The starting design is a 112-residue nanobody (VHH) that lies against beta strands of its target, a dinitrogenase iron-molybdenum cofactor biosynthesis domain-containing protein from a Bacteroidota bacterium. All structures and binding outcomes here come from a structure prediction model, not from measurement.

Target sequence: MRIAFALNIDGEFEKTHFGDADKYCIYNYANGELNLLFEEVNQFKSMDEESVHGKKEKADQIIKFLEDKTVTVLVSRQFGENVRYIASLFIPVKVKEEVPEKVKAILIKHMRWLQDEIENHSERYNMFVMDRGILKQAVKKPRV

Starting nanobody: EVQLVESGGGLVQAGGSLRLSCVASGIDISNDWLAWYRQPPGNERDWVATIDGDKTYYADSVKGRFTVSRDNAKNTLYLQMNSLEPEDTATYYCWDNNVNIWGQGTLVTVSS

Folding the sequences together gives this model.
């Protein structure tokens, strides 16, 4: 399972939406650990978002990049207008004030929830929301 | 048995160069995501560089100084380290992401 963090240049989560990140850090989960596989500059950050077409094109380019890296989980403070499109391809995890190292630890602790979501989703993944170190599912699913 | 074995570490003066090797046995690494990590004395293990096919990725601290490469015929991963600084002193580990196997590490010491 590969997890992308949408970060600013300082290594904190980008305060606006995932498309405004300075870089993406791609982690791989194995054996109870999240190891950084690589990081890459967001070359699409400055694309025009003034029009509906420009917003869709920017999101499409970022999504293609993430799909080419076999990402399944996208972690960001906000997803913007593209959240439904993101949720059709990736598990969206919304964070608030948590720092990246704390988010890693919490995702490891709840990895079974992310794995269950991959196995049991319909057309779109349900969003997960992190607040003050507690991970919750934004839309409840039956626990079966 | 699957193993990754690093070599090529040693003592080098600042500004010098070293080439690390990681020889894989028991697996074919040709299509794997391979990485170098380093653990400075008394610190956590840090990501250094990654190779996937022809694509390479580097931590900001090593860009322009380090080069990761692979020789599939020798089943070997390399790290060419140039313009070494004392801050590069660490034990260097190779990692195969696809099988989640680590080498035992090779020590690099950069003296001022």
């Amino acid at each position: 399972m590969r997890i992308a963090f949408a970060l600013n240049i300082d290594g904190e989560f980008e305060k606006t939406h995932f498309g405004d990140a300075d870089k993406y850090c791609i982690y791989n989960y194995a054996n109870g650990e999240l190891n950084l596989l690589f990081e890459e500059v967001n070359q699409f950050k400055s694309m025009d978002e003034e029009s509906v077409h420009g917003k869709k094109e920017k999101a499409d380019q970022i999504i293609k990049f993430l799909e080419d890296k076999t990402v399944t989980v996208l972690v960001s403070r906000q997803f913007g207008e593209n959240v439904r499109y993101i949720a059709s391809l990736f598990i969206p995890v919304k964070v608030k004030e948590e720092v990246p190292e704390k988010v890693k630890a919490i995702l490891i602790k709840h990895m079974r929830w992310l794995q269950d979501e991959i196995e049991n989703h319909s057309e779109r993944y349900n969003m997960f929301v992190m607040d003050r170190g507690i991970l919750k599912q934004a839309v409840k699913k039956p626990r079966v | 048995e699957v193993q990754l074995v690093e070599s090529g570490g040693g003592l080098v003066q600042a500004g010098g160069s070293l080439r690390l090797s990681c020889v894989a046995s028991g697996i074919d690494i040709s299509n794997d995501w391979l990485a170098w990590y380093r653990q400075p004395p008394g610190n956590e293990r840090d990501w250094v560089a990654t190779i996937d096919g022809d694509k390479t990725y580097y931590a900001d601290s090593v860009k322009g100084r380090f080069t990761v490469s692979r020789d599939n015929a020798k089943n070997t991963l390399y790290l060419q380290m140039n313009s070494l600084e004392p801050e590069d002193t660490a034990t260097y580990y190779c990692w195969d992401n696809n099988v989640n196997i680590w080498g035992q590490g090779t020590l690099v010491t950069v003296s001022s």

Residues are numbered sequentially along each chain, not by an antibody scheme. The interface centres on target residues L36 to E39. The binder's Y37 hydrogen-bonds to the backbone of target L36, and its W47 and T50 to that of target L37. Binder residues W33, W47, Y57 and W95 lay aromatic rings against this stretch, while binder N97 and N100 reach target N28 and A30, respectively. Each round makes one swap in the current lead, the best binder design so far.

## Round 1: Y57R

In CDR2, Y57 rests against target F38 and hydrogen-bonds to target K69. What does Y57R do?

The variant ranks far lower than the starting design, which remains the current lead. The model finds no reliable placement for it. Arginine probably loses the ring contact with F38, and it brings a positive charge toward K69.

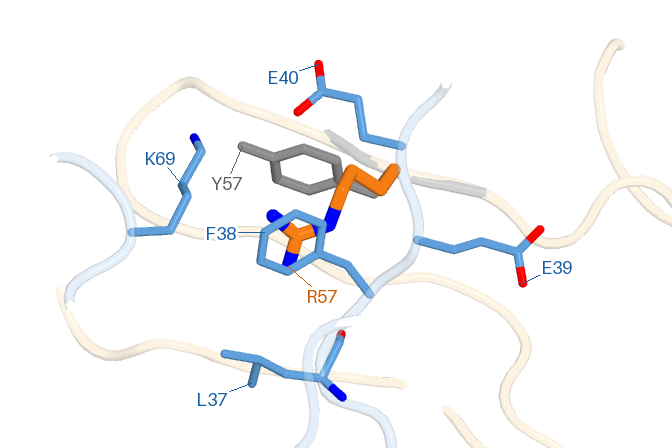
Y57R overlaid on the lead's pose, with the old side chain in gray, the new one in orange and target residues, including F38 and K69, in blue. Each close-up shows one of several predicted models, with close polar atoms joined by dashes; only those that persist from model to model count as bonds in the text.

## Round 2: N97W

N97, in CDR3, hydrogen-bonds to target N28 and sits against both it and target L37. How does N97W fare?

The predicted effect is strongly negative, and the swap is dropped. The binding geometry is too uncertain to assign contacts, but the large indole may not fit the space beside N28 and L37.

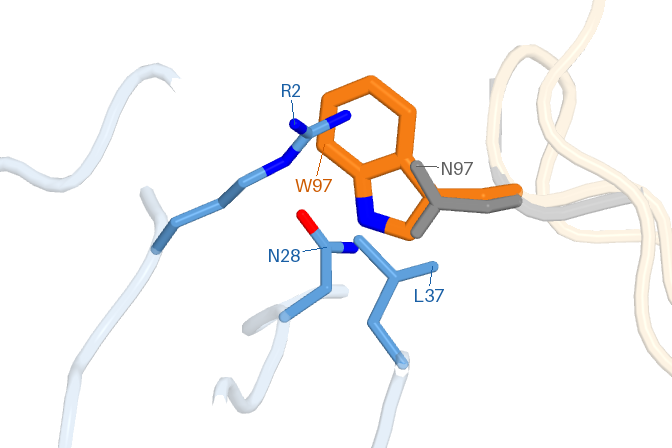
N97W superimposed on the lead's pose, near target R2, N28 and L37.

## Round 3: Y57T

Y57T puts a different hydroxyl-bearing residue where tyrosine meets target F38 and K69. What follows?

The modelled interface deteriorates sharply, leaving no dependable pose, so Y57 stays. Threonine has no ring to offer F38, and its hydroxyl probably sits too near the backbone to reach K69.

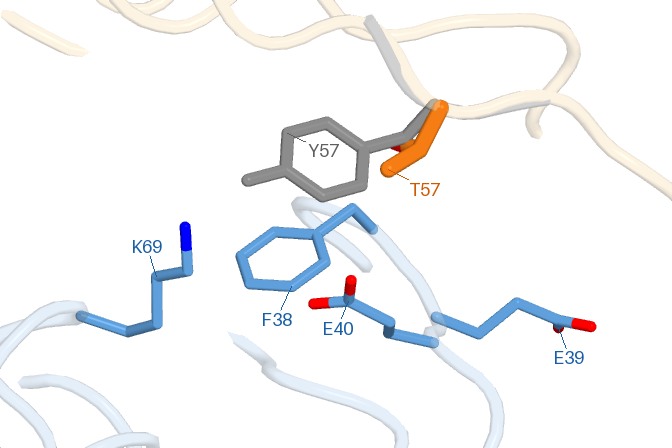
Y57T laid onto the lead's pose, with target F38, E39, E40 and K69.

## Round 4: T50V

T50, in CDR2, hydrogen-bonds to the backbone of target L37. What happens with the similarly shaped side chain of T50V?

This design ranks far below the current lead and cannot be placed with confidence. Valine has a methyl where threonine has a hydroxyl, so the lost hydrogen bond is the likely cause.

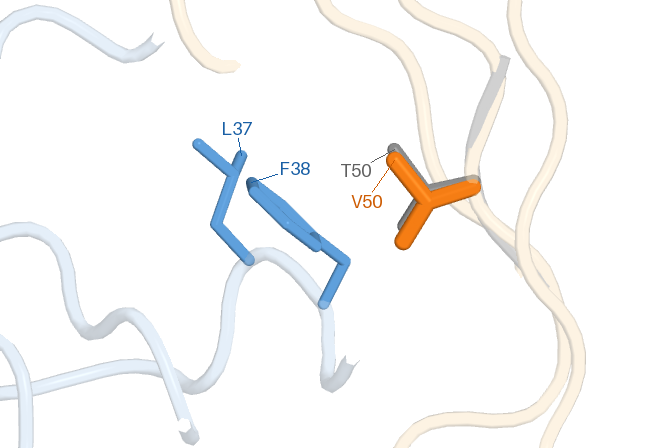
T50V overlaid on the lead's pose beside target L37 and F38.

## Round 5: Y57G

Y57G removes the side chain that touches target F38 and K69. How does the prediction respond?

The predicted effect is large and negative, with no clear binding arrangement. Glycine can supply neither contact, and its flexibility may also loosen CDR2.

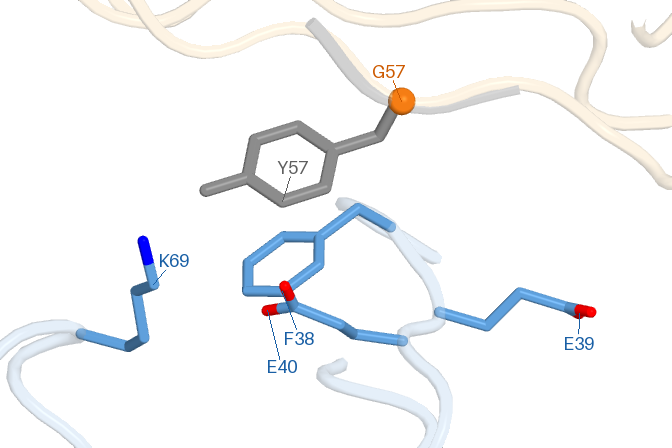
Y57G in the lead's pose, with target F38, E39, E40 and K69.

## Round 6: Y57K

With Y57K, a long, flexible amine replaces the tyrosine facing target F38 and K69. Where does it rank?

It ranks much lower, and its position on the target is unresolved. Like arginine, lysine gives up the aromatic ring and may be repelled by K69.

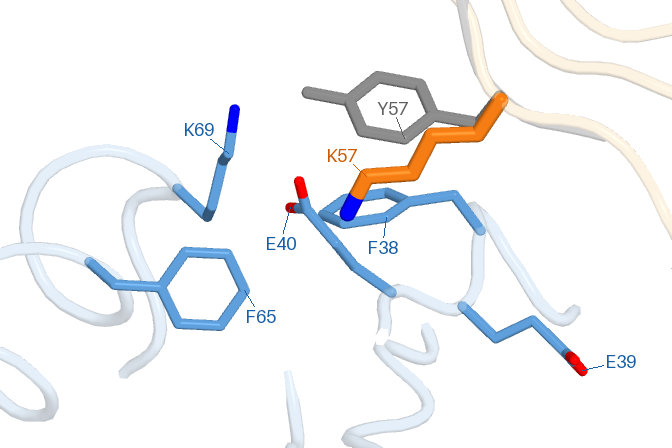
Y57K superimposed on the lead's pose among target residues including F38, F65 and K69.

## Round 7: W33F

W33, in CDR1, lies against target R2, L37 and F38. What comes of changing its ring system with W33F?

The modelled interface deteriorates severely, and W33 is kept. No trustworthy contacts emerge for phenylalanine, whose single ring may be too small to span all three target residues.

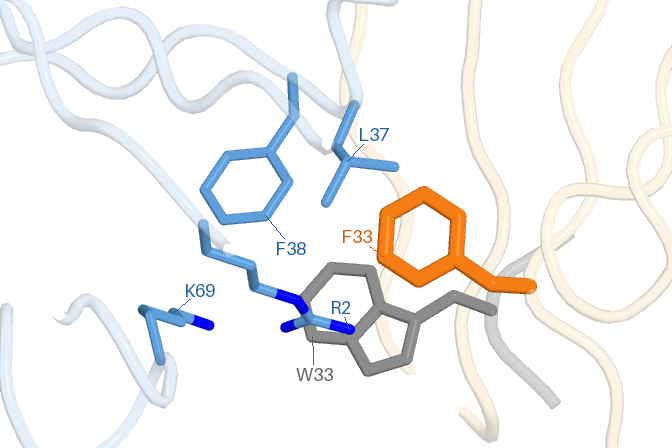
Close-up of W33F with target R2, L37, F38 and K69.

## Round 8: Y57I

Y57I offers a branched hydrocarbon in place of the tyrosine contacting target F38 and K69. What is the effect?

The predicted effect is heavily negative, and the pose becomes uncertain. Hydrophobicity alone seems insufficient: isoleucine has neither a flat face for F38 nor a polar tip for K69.

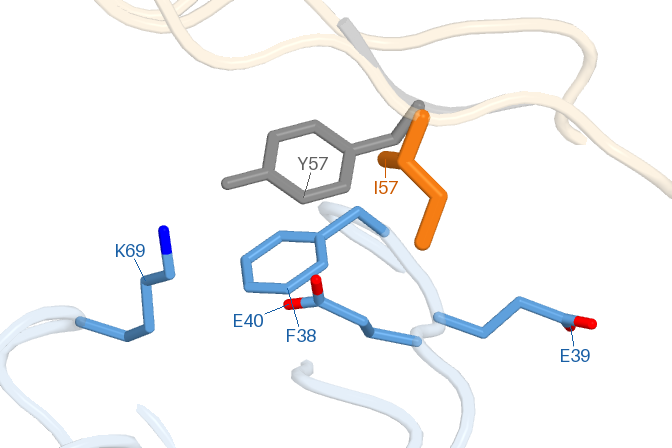
Y57I laid onto the lead's pose near target F38, E39, E40 and K69.

## Round 9: N97Y

N97Y exchanges the amide touching target N28 and L37 for a phenol, which can also hydrogen-bond. How does it compare?

Against the current lead it ranks far lower, without a convincing pose. As with tryptophan, bulk is the plausible problem, whatever bonds the hydroxyl might make.

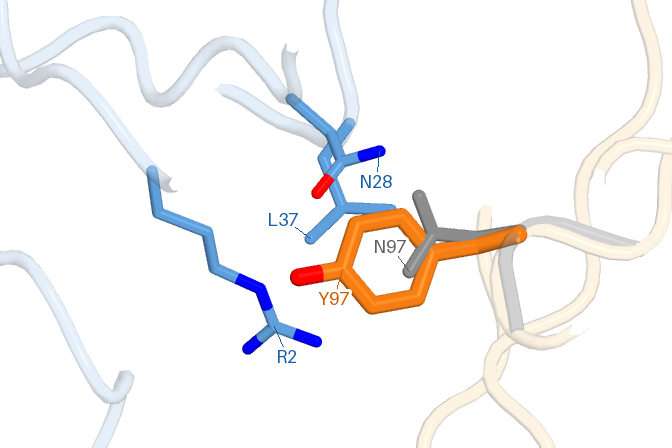
N97Y overlaid on the lead's pose, with target R2, N28 and L37.

## Round 10: Y57E

Y57 touches target F38 and bonds to the positively charged target K69. What does the negative charge of Y57E bring?

The modelled interface deteriorates greatly, and the placement is too doubtful to establish a salt bridge. Both charges have now fared poorly here, which suggests that losing tyrosine matters more than the charge replacing it.

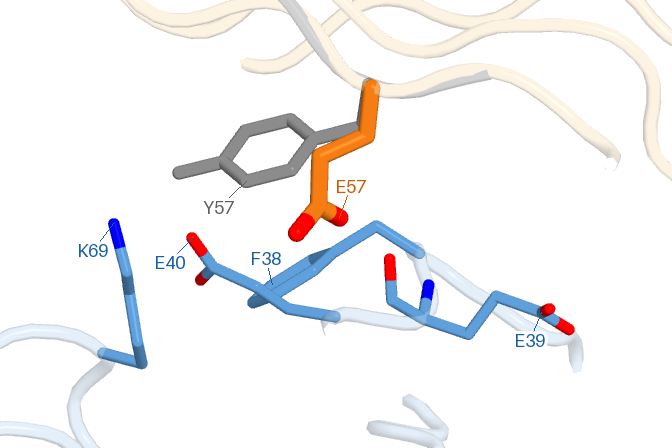
Y57E superimposed on the lead's pose beside target F38, E39, E40 and K69.

## Round 11: W33M

W33M sets a flexible nonpolar chain where the indole covers target R2, L37 and F38. Which way does the ranking move?

The variant ranks much lower and has no well-defined pose. Methionine can adapt its shape, but probably cannot reproduce tryptophan's broad, rigid surface.

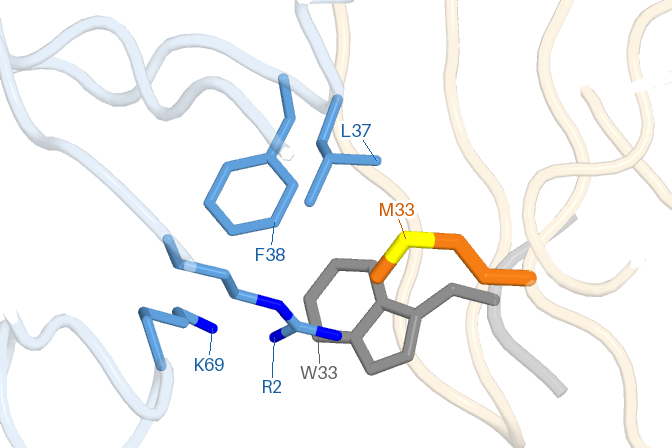
W33M shown with target R2, L37, F38 and K69.

## Round 12: T50M

T50M trades the threonine bonded to the backbone of target L37 for a longer, hydrophobic residue. What results?

A strongly negative predicted effect follows, with no reliable contacts to inspect. Methionine lacks the hydroxyl, as valine does, and its length may add crowding.

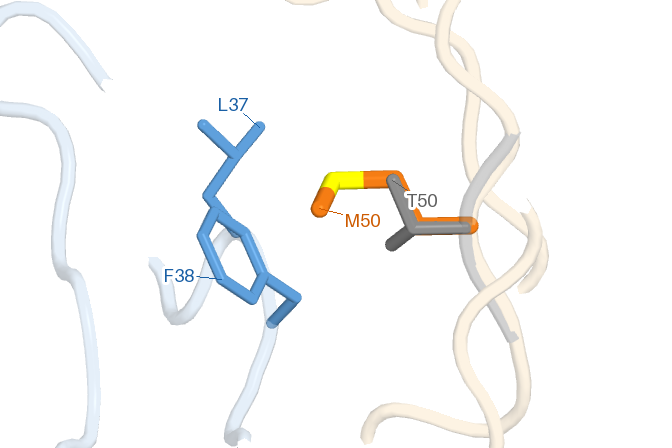
T50M laid onto the lead's pose next to target L37 and F38.

## Round 13: W33Y

W33Y replaces the indole on target R2, L37 and F38 with another aromatic hydrogen-bond donor. How does the interface respond?

The modelled interface deteriorates markedly, and the binder's placement is unclear. Together with phenylalanine and methionine, this points to a need for tryptophan's size and shape. The starting design is still the current lead.

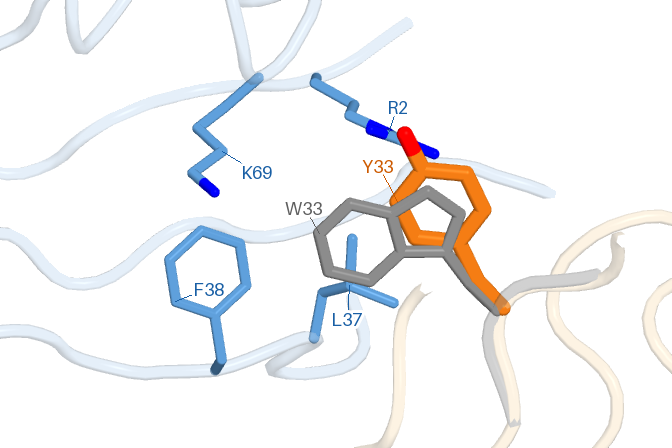
Close-up of W33Y alongside target R2, L37, F38 and K69.

## Round 14: D52Y

D52, in CDR2, makes no consistent contact with the target. What does D52Y change?

The design ranks far higher and becomes the current lead, carrying Y52 forward. Tyrosine has no consistent target contact either, so contacts do not explain the gain. An indirect effect on loop shape or local charge is possible.

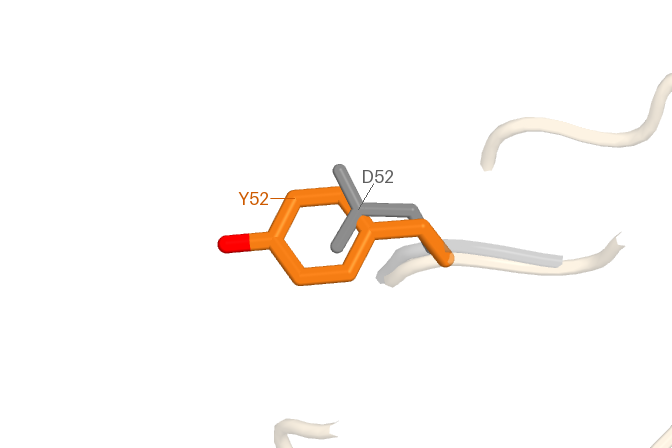
Close-up of D52Y, with no target residue near enough to be drawn.

## Round 15: Y57R

With Y52 in place, Y57 still rests on target F38 and bonds to target K69. How does Y57R fare in this background?

The predicted effect is again strongly negative, with no credible pose, and the lead keeps Y57. Whatever Y52 contributes, it apparently cannot make up for losing those contacts.

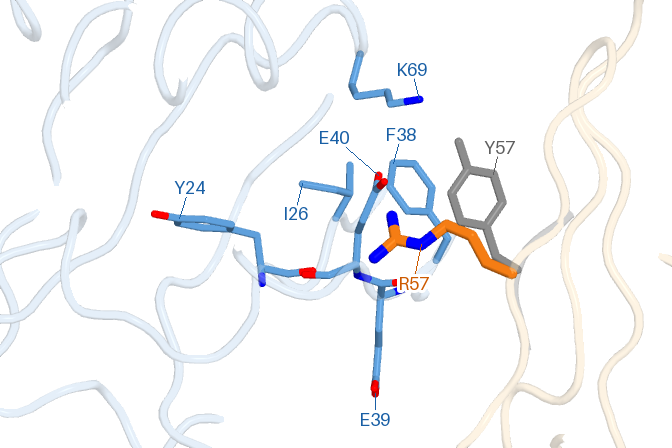
Y57R overlaid on the pose of the D52Y design, with target residues including Y24, I26, F38 and K69.

## Round 16: N97A

N97A leaves a methyl group where asparagine bonds to target N28 and presses against it and target L37. What is the outcome?

The modelled interface improves, making D52Y+N97A the current lead. A97 only grazes N28 and L37, and the hydrogen bond is gone, so added contact at this position is not the explanation. A small residue may let the neighbouring surfaces settle together, or avoid the cost of stripping water from an amide.

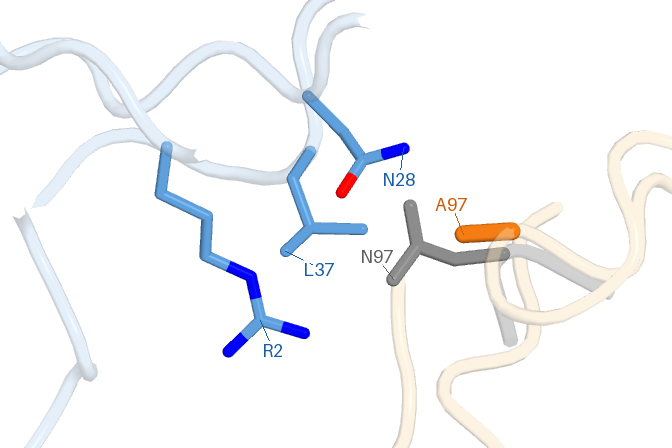
N97A shown beside target R2, N28 and L37.

## Round 17: A97K

A97 makes only faint contact with target N28 and L37. What happens when A97K extends its reach?

The variant ranks far lower and lacks a dependable pose, so A97 stays. Lysine's length may crowd the site, in line with the tryptophan and tyrosine results, and nearby target R2 may repel its charge.

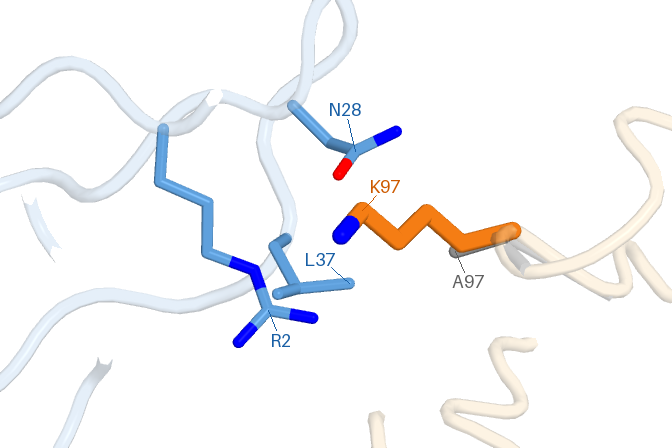
A97K superimposed on the lead's pose, with target R2, N28 and L37.

## The resulting design

The best design overall is D52Y+N97A, which ranks far higher than the start, with moderate confidence in its predicted interface. It keeps the starting contacts outside position 97, and binder T50 now also nestles against target L37.

Final nanobody: EVQLVESGGGLVQAGGSLRLSCVASGIDISNDWLAWYRQPPGNERDWVATIYGDKTYYADSVKGRFTVSRDNAKNTLYLQMNSLEPEDTATYYCWDANVNIWGQGTLVTVSS

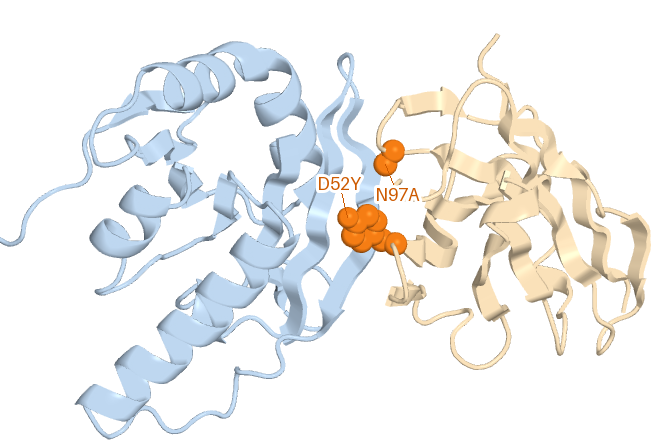
The whole final complex, with the target in pale blue, the binder in pale orange and the side chains changed by D52Y+N97A as orange spheres.

## What this target wants

The predictions favor a binder that hydrogen-bonds to the backbone of target L36 and L37 and covers the surrounding side chains with aromatic rings. On the binder, that means tryptophan at 33 across target R2, L37 and F38, threonine at 50 for its backbone bond, and tyrosine at 57 for target F38 and K69. Framework Y37 and W47 and CDR3 W95 also carry the modelled interface, though no swap tests them. Also untested are two like-charge pairings, binder K55 near target K69 and binder D60 near target E39.

The predicted gains come from a small side chain, alanine, at binder position 97, and from tyrosine at 52, whose benefit has no evident source in target contacts. The predictions disfavor bulky or long residues at 97, smaller substitutes for W33, nonpolar replacements for T50, and trading the ring of Y57 for a charged, small or aliphatic residue.